The surface covered by this binder is mostly helical. One long helix presents a stripe of nonpolar side chains edged with charged and polar ones, and a neighbouring helical segment widens the patch. It belongs to a type I restriction endonuclease from the Terrabacteria group, and the sequence shown may be a single domain of that protein.

Target sequence: MERVTKQSESRNIPSVEYEDIQAGVGSLNKDVAQKTVHKRGVEFQKDDILFGKLRPYLDKRLHASFSGIAVGDFWILRSTKSASNYTYALIQADHFRTLANQTSGTKMPRSDWSNVSNEEYRIPKSMREQSEIGKLFDTLDETIALHQRKYFSLPPPKLHYFITYRF

The binder is a 76-residue miniprotein that lays its first two helices, and the loop between them, against this surface.

Starting binder sequence: SNIEIMERKLEFAIELVDSLPPDALDASLMYALKRRMSRIFDIIEELEEEGEDVEKLKEVAEEIESKLEKKEEEAQ

The predicted pose of the binder on its target:
Amino acid sequence: MERVTKQSESRNIPSVEYEDIQAGVGSLNKDVAQKTVHKRGVEFQKDDILFGKLRPYLDKRLHASFSGIAVGDFWILRSTKSASNYTYALIQADHFRTLANQTSGTKMPRSDWSNVSNEEYRIPKSMREQSEIGKLFDTLDETIALHQRKYFSLPPPKLHYFITYRF
Amino acid sequence: SNIEIMERKLEFAIELVDSLPPDALDASLMYALKRRMSRIFDIIEELEEEGEDVEKLKEVAEEIESKLEKKEEEAQ
Repeated sequence: MERVTKQSESRNIPSVEYEDIQAGVGSLNKDVAQKTVHKRGVEFQKDDILFGKLRPYLDKRLHASFSGIAVGDFWILRSTKSASNYTYALIQADHFRTLANQTSGTKMPRSDWSNVSNEEYRIPKSMREQSEIGKLFDTLDETIALHQRKYFSLPPPKLHYFITYRF
Repeated sequence: SNIEIMERKLEFAIELVDSLPPDALDASLMYALKRRMSRIFDIIEELEEEGEDVEKLKEVAEEIESKLEKKEEEAQ
């Protein structure tokens, strides 16, 4: 994956601000096509990944379905050698999240590009395998989203159900 | 219904897991998938408490979890 850094300002394309992304969900909380004010930011294209680097534990992320301008503390990640939905799955994985959350002792922590960019990531050679892994994450997230859109979950004090692994 | 849609999505997830070689899902990806499965089981429990018929949904979710566990074992 590559980081896009080209800045632009245009009244003709939508802008995505940090506040426009719903934390932890990977979706917009408003229709950005209806915005009438455009600001300076980093250009992104359809299928680019917006990663929120400010307070990365908020998990502000977007797999773009359109082209636009990202305004604020985003990295724009572009998949040039991998399927974009696989790259989107990769930034949700614990290895990437751990590195992104290694911020030094500040009240406004920001992810450090060198921490995530200097790490080696295992990437399947097959584009088919990459696409299938990405679809697996998408499918599970869509299943979860169906419930969340329909119901407000109560915080149940139930057993944490998880698989116990043996070595 | 939403439950039927969930069932179809999870059945597709089984196909995706079956199609992947044992080493395609590294430990970091596997952990992230397992967290999603935990969330799905919580949802199933909530639906069951609401009186919904979740028997098939539960079976499919359990099958995914079993297949992920086998993939993890084969990758070691």

All structures and outcomes here are computed: they describe how good an interface is predicted to be, and none has been checked by experiment. Each step makes one or two changes to the working design, the best binder so far.

The first step, P21T, leaves the ranking about where it was. Proline in the binder's loop rests against target E129, and threonine keeps that contact while adding hydrogen bonds through its side chain and backbone. Such bonds may gain little because water can serve the glutamate equally well. The starting sequence remains the working design.

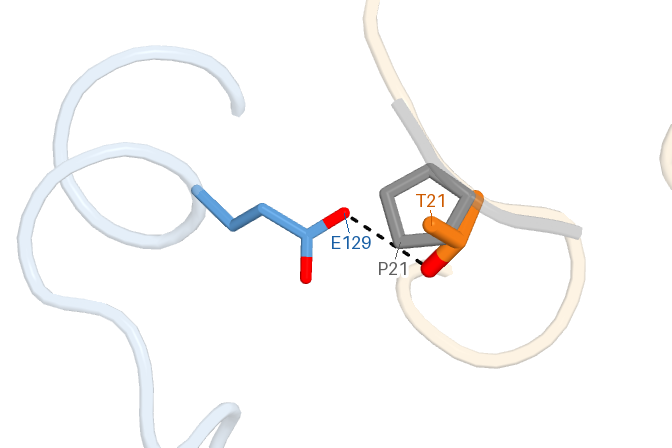
P21T beside target E129, with the old side chain in gray, the new one in orange and the target in blue. Here and below, any dashes link polar atoms that lie close in one sampled model; the text goes by what most predictions agree on, which may be fewer bonds.

F41Y also ranks level with the working design. Neither phenylalanine nor tyrosine at this position in the second helix makes a lasting contact with the target, so the added hydroxyl has no evident partner there.

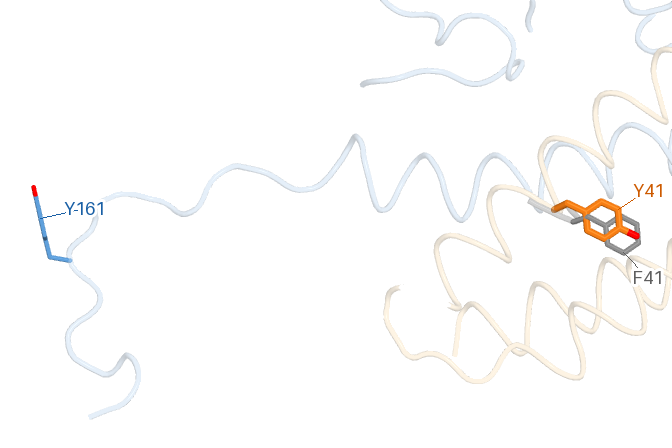
F41Y, shown with target Y161.

Together, A24G and M37Y are expected neither to help nor to hurt. The loop alanine grazes target I133, and glycine is similarly marginal near P124, E129 and I133. In the second helix, methionine lies against target L140, whereas tyrosine finds no steady contact. The methionine contact may be dispensable, although paired changes can mask each other.

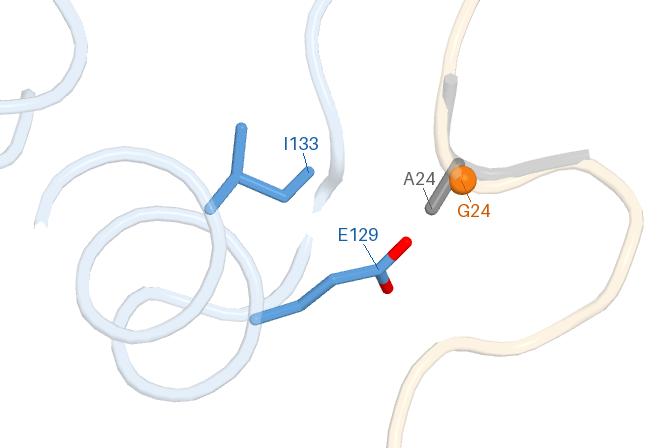
A24G near target E129 and I133.

L29M is superior by the score and enters the working design. Leucine, near the start of the second helix, meets only target F137. Methionine keeps that contact and extends to target Y86, A89 and L90, while binder S28 loses its hydrogen bond to the backbone of target D94. A longer, unbranched and flexible side chain probably fits further into the nonpolar recess between the target helices.

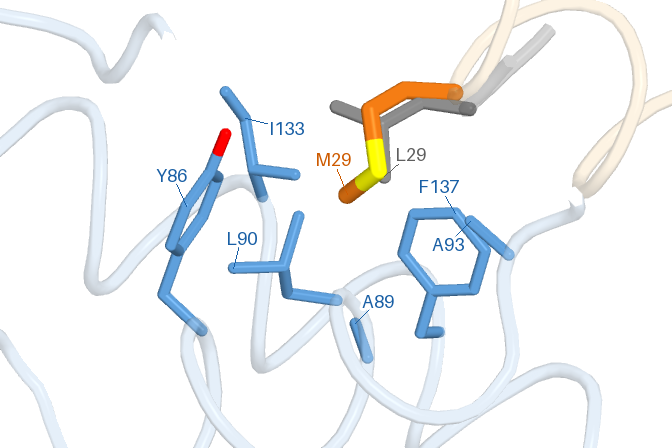
L29M among target Y86, A89, L90, A93, I133 and F137.

The next step pairs I5K with R39K, and the ranking holds steady. In the first helix, lysine only brushes target L146, against which isoleucine sits. In the second, lysine meets target I144 as arginine does, plausibly because both have a hydrocarbon stem beneath the charge. Neither change is kept.

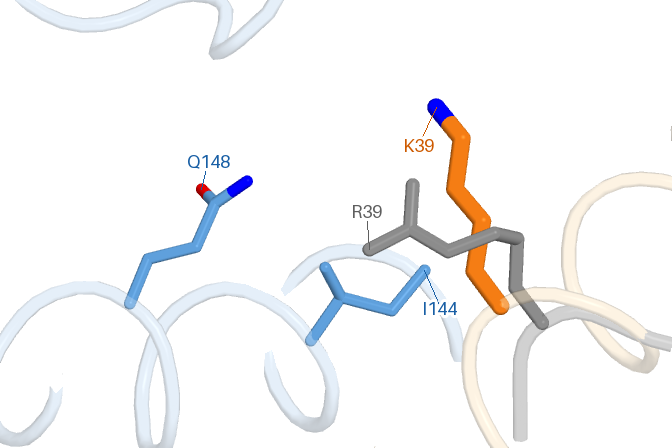
R39K with target I144 and Q148.

L33V makes no appreciable difference by the score. Although shorter, valine reaches from the second helix to the same target residues as leucine, L136 and F137. Nearby, binder S28 and R35 gain hydrogen bonds to the target backbone, with no net predicted benefit. Leucine stays.

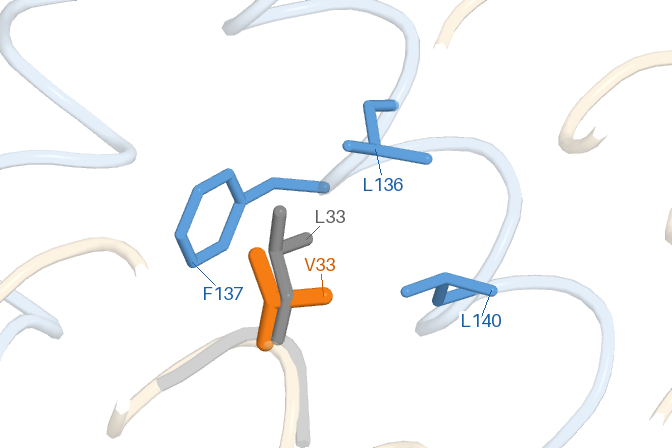
L33V facing target L136, F137 and L140.

With F12Y, the design again ranks about the same. The phenylalanine in the first helix skims target T139, and tyrosine makes equally glancing contact with K135 and T139. The backbone hydrogen bonds of the previous step appear here too, suggesting that they are not specific to either change.

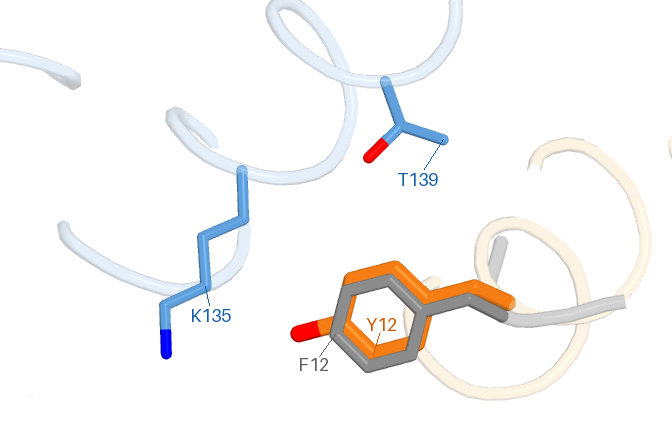
F12Y beside target K135 and T139.

Combining L25I and S28D gives a design that ranks higher, and both changes are carried forward. In the loop, isoleucine preserves leucine's contact with target I133, and binder L20 now reaches target E129. At the start of the second helix, aspartate retains serine's hydrogen bond to the backbone of target H95 and also settles against that residue, despite the nearby negative charge of target D94. The closer fit may outweigh the repulsion, and aspartate generally suits the beginning of a helix, but the gain cannot be assigned to either change alone.

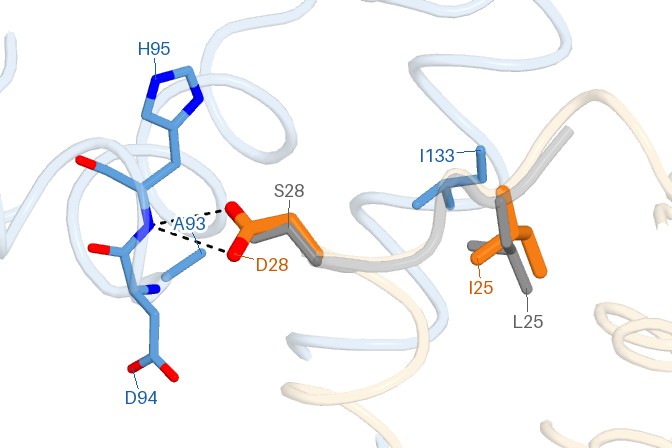
S28D and L25I with target A93, D94, H95 and I133.

L16F with D23S ties with this new working design. Phenylalanine in the first helix covers the same target residues as leucine, E132, K135 and L136, while loop position 23 has no stable contact in either form. Binder S19, L20 and A24 pick up contacts, but these bring no evident advantage, and the pair is set aside.

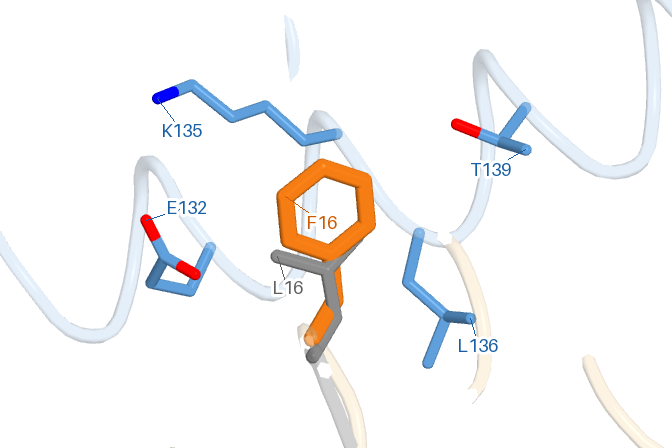
L16F against target E132, K135, L136 and T139.

Neither gain nor loss is predicted for I5M with P21R. Methionine takes over isoleucine's contact with target L146. Arginine forms a salt bridge with target E129, while binder L20 loses its contact with that glutamate. The cost of ordering and partly dehydrating a long charged side chain may offset the attraction.

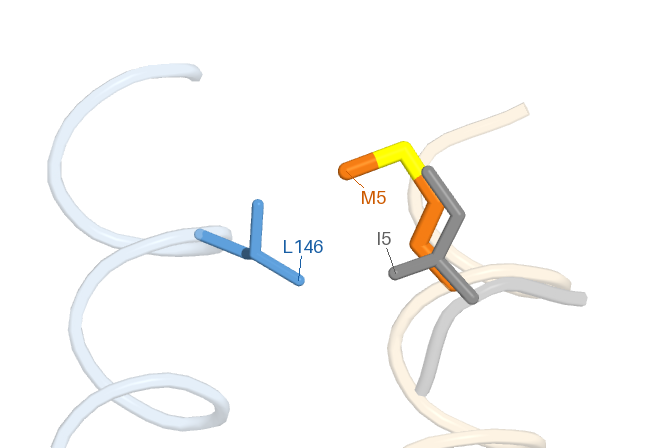
I5M next to target L146.

Y31I and I43L, both in the second helix, leave the standing unchanged. Tyrosine leans on target D94, which the smaller isoleucine scarcely reaches. Leucine at position 43 keeps the contacts with target I144 and H147, and binder L47 gains one with H147. The ring at position 31 appears unnecessary, at least in this combination.

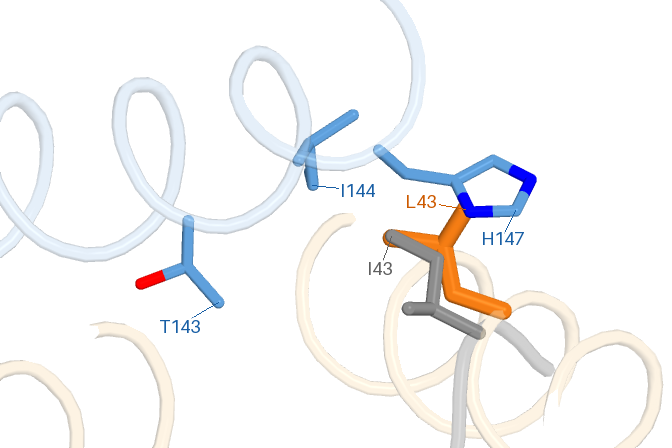
I43L with target T143, I144 and H147.

A32F is inferior by the score, so alanine stays. The alanine methyl group in the second helix sits directly against target F137. Phenylalanine touches it too and spreads onto target Q92, A93 and D94, but binder R36 loses contact with target I144. A likely reading is that the ring is too bulky for this close approach and disturbs the seating of the helix. Touching more of the target does not necessarily mean fitting it better.

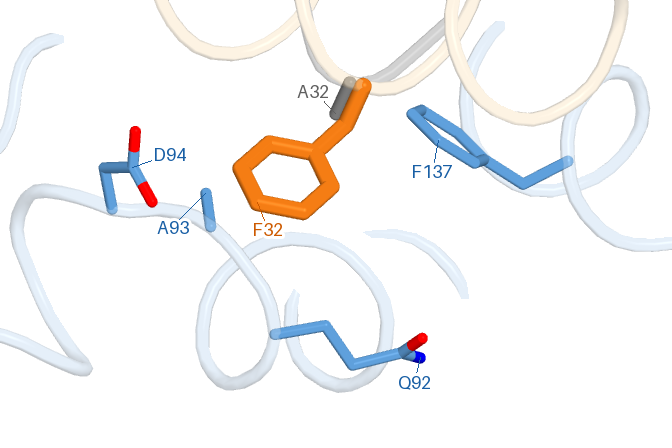
A32F among target Q92, A93, D94 and F137.

The pair N2K and E46Y ranks alongside the working design. Near the binder's amino terminus, asparagine hardly reaches target L146; lysine hydrogen-bonds to its backbone and contacts H147, but approaches the positive charge of target R149. In the second helix, tyrosine trades glutamate's hydrogen bond to target H147 for contact with K150. Binder E50 loses its salt bridge to that lysine, while binder I43 and L47 gain contacts. The gains and losses may simply cancel.

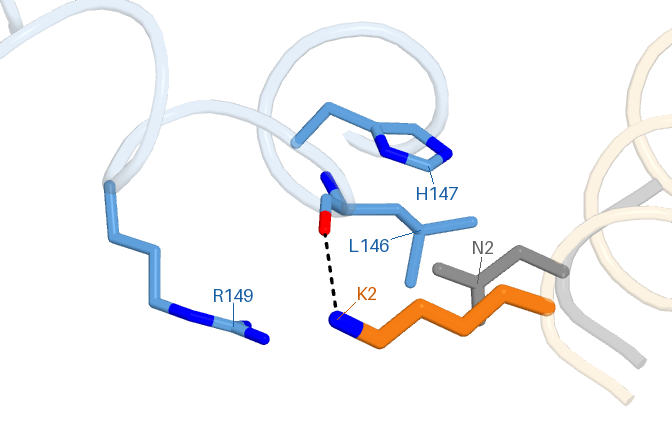
N2K near target L146, H147 and R149.

I5V with M29D is expected to hurt and is not adopted. Valine maintains the contact with target L146. Aspartate hydrogen-bonds to target Y86 and still touches F137, but gives up methionine's reach to A89 and L90. The binder's loop also loses contacts with target E129 and I133. Placing a charge in a nonpolar recess is the more plausible cause, though the valine is not tested separately.

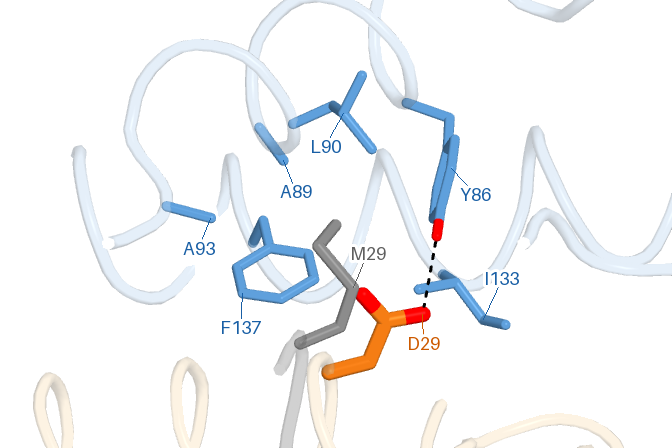
M29D among target Y86, A89, L90, A93, I133 and F137.

Making D26S and D28S together lowers the rank, and both aspartates remain. Loop position 26 is only just in reach of target R122 with either side chain. Serine at 28 keeps the hydrogen bond to the backbone of target H95 but loses the snugger contact with that residue. Removing the like charge beside target D94 is evidently not enough to compensate. This agrees with a useful role for binder D28, without excluding one for D26.

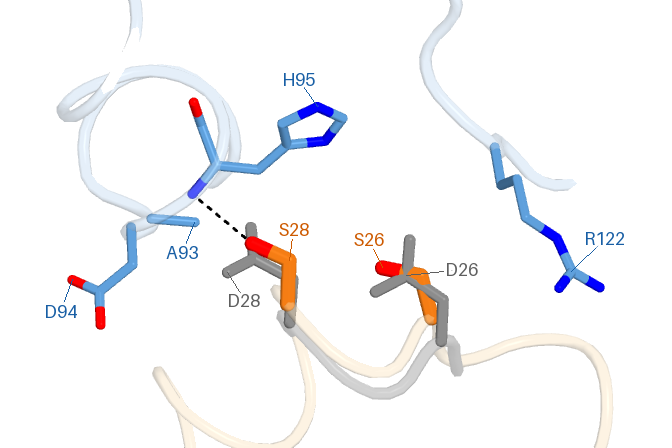
D28S and D26S with target A93, D94, H95 and R122.

A24G, now made alone, is neutral by the score. Alanine's faint contacts with target P124, E129 and I133 vanish with its methyl group. Binder L20 exchanges target E129 for L136, and binder F12 meets target K135. The loop seems able to absorb this small loss.

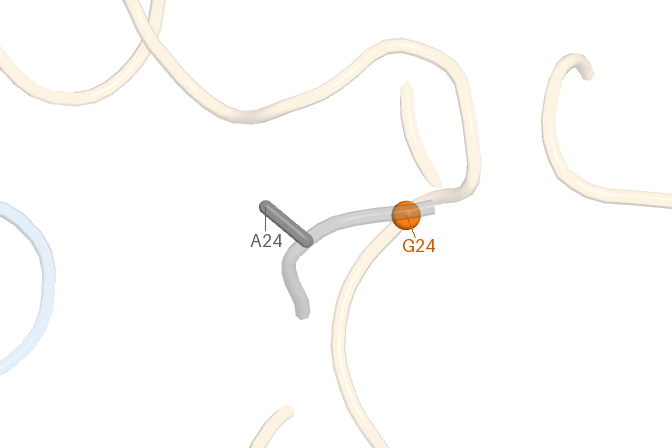
A24G, with the old binder laid onto the new pose and no target residue close enough to draw.

A design carrying M29F and I40L ranks lower. Phenylalanine keeps all of methionine's partners and adds target A93 and I133, while binder I25 loses its own contact with I133. Further along the second helix, leucine meets target T143 and I144 where isoleucine meets L140 and I144, and binder M6 parts from target H147. The rigid ring may crowd the recess, the leucine may fit the stripe less well, or both. Neither change is retained.

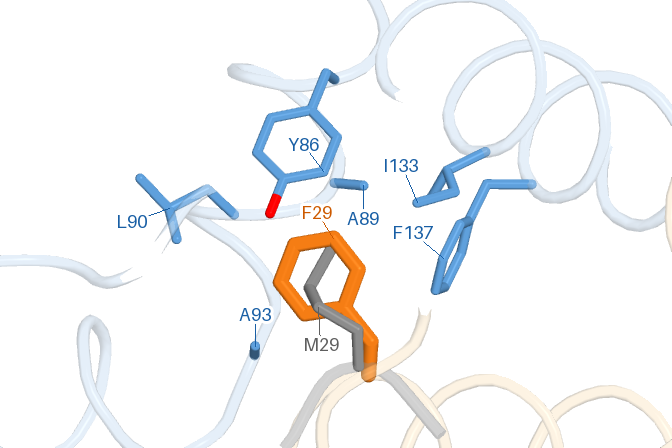
M29F among target Y86, A89, L90, A93, I133 and F137.

R36K comes out even with the working design. From the middle of the second helix, lysine reproduces arginine's salt bridge to target D141, its hydrogen bond to Q92 and its contacts with F137 and L140. It loses target I144 and comes near the positive R61, while binder A32 gains contact with target A93. Either long, positive side chain appears to serve, and arginine stays.

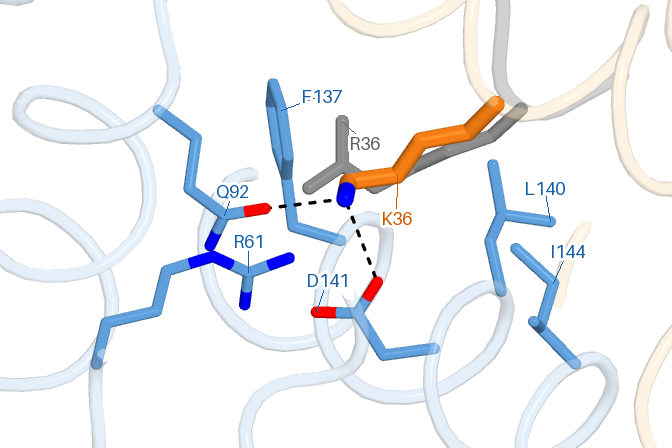
R36K with target R61, Q92, F137, L140, D141 and I144.

The best design overall carries L25I, S28D and L29M. It ranks far higher than the starting binder, and its interface is predicted with confidence.

Final binder sequence: SNIEIMERKLEFAIELVDSLPPDAIDADMMYALKRRMSRIFDIIEELEEEGEDVEKLKEVAEEIESKLEKKEEEAQ

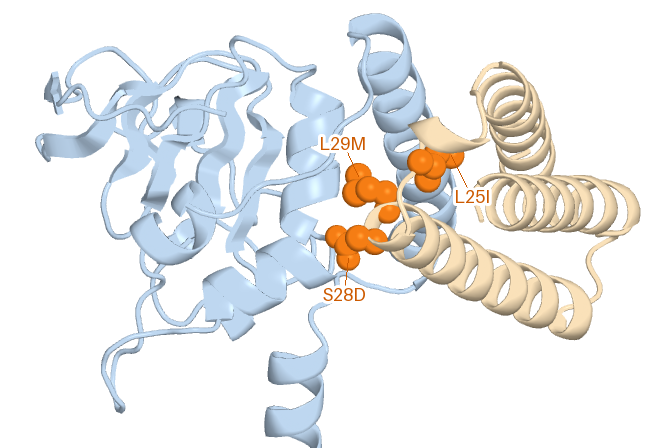
The whole final complex, with the target in pale blue, the binder in pale orange and the side chains that differ from the start as orange spheres.

Against this target, the predictions favor a binder that covers the nonpolar stripe of I133, L136, F137, L140 and I144 with side chains of matching size. On the binder, L16, V17, L20, I25, A32, L33, I40 and I43 supply much of that cover, and M29 reaches into the adjoining recess. Methionine there is the only improvement traced to a single change. Around this core, the favored binder has aspartate at 28 against target H95, in company with I25 and D26, and a long positive side chain at 36 to pair with target D141. Binder M6, K9 and L10 also lie in the modelled interface, but their preferences are untested.

The predictions disfavor a bulky ring at binder position 32. With the caution due to paired changes, they also disfavor aspartate at 29, phenylalanine at 29 together with leucine at 40, and serines in place of the aspartates at 26 and 28. Extra hydrogen bonds and salt bridges at the rim bring little predicted benefit. What the models reward is a close fit around target F137, with a flexible nonpolar side chain at binder position 29 and a small one at 32.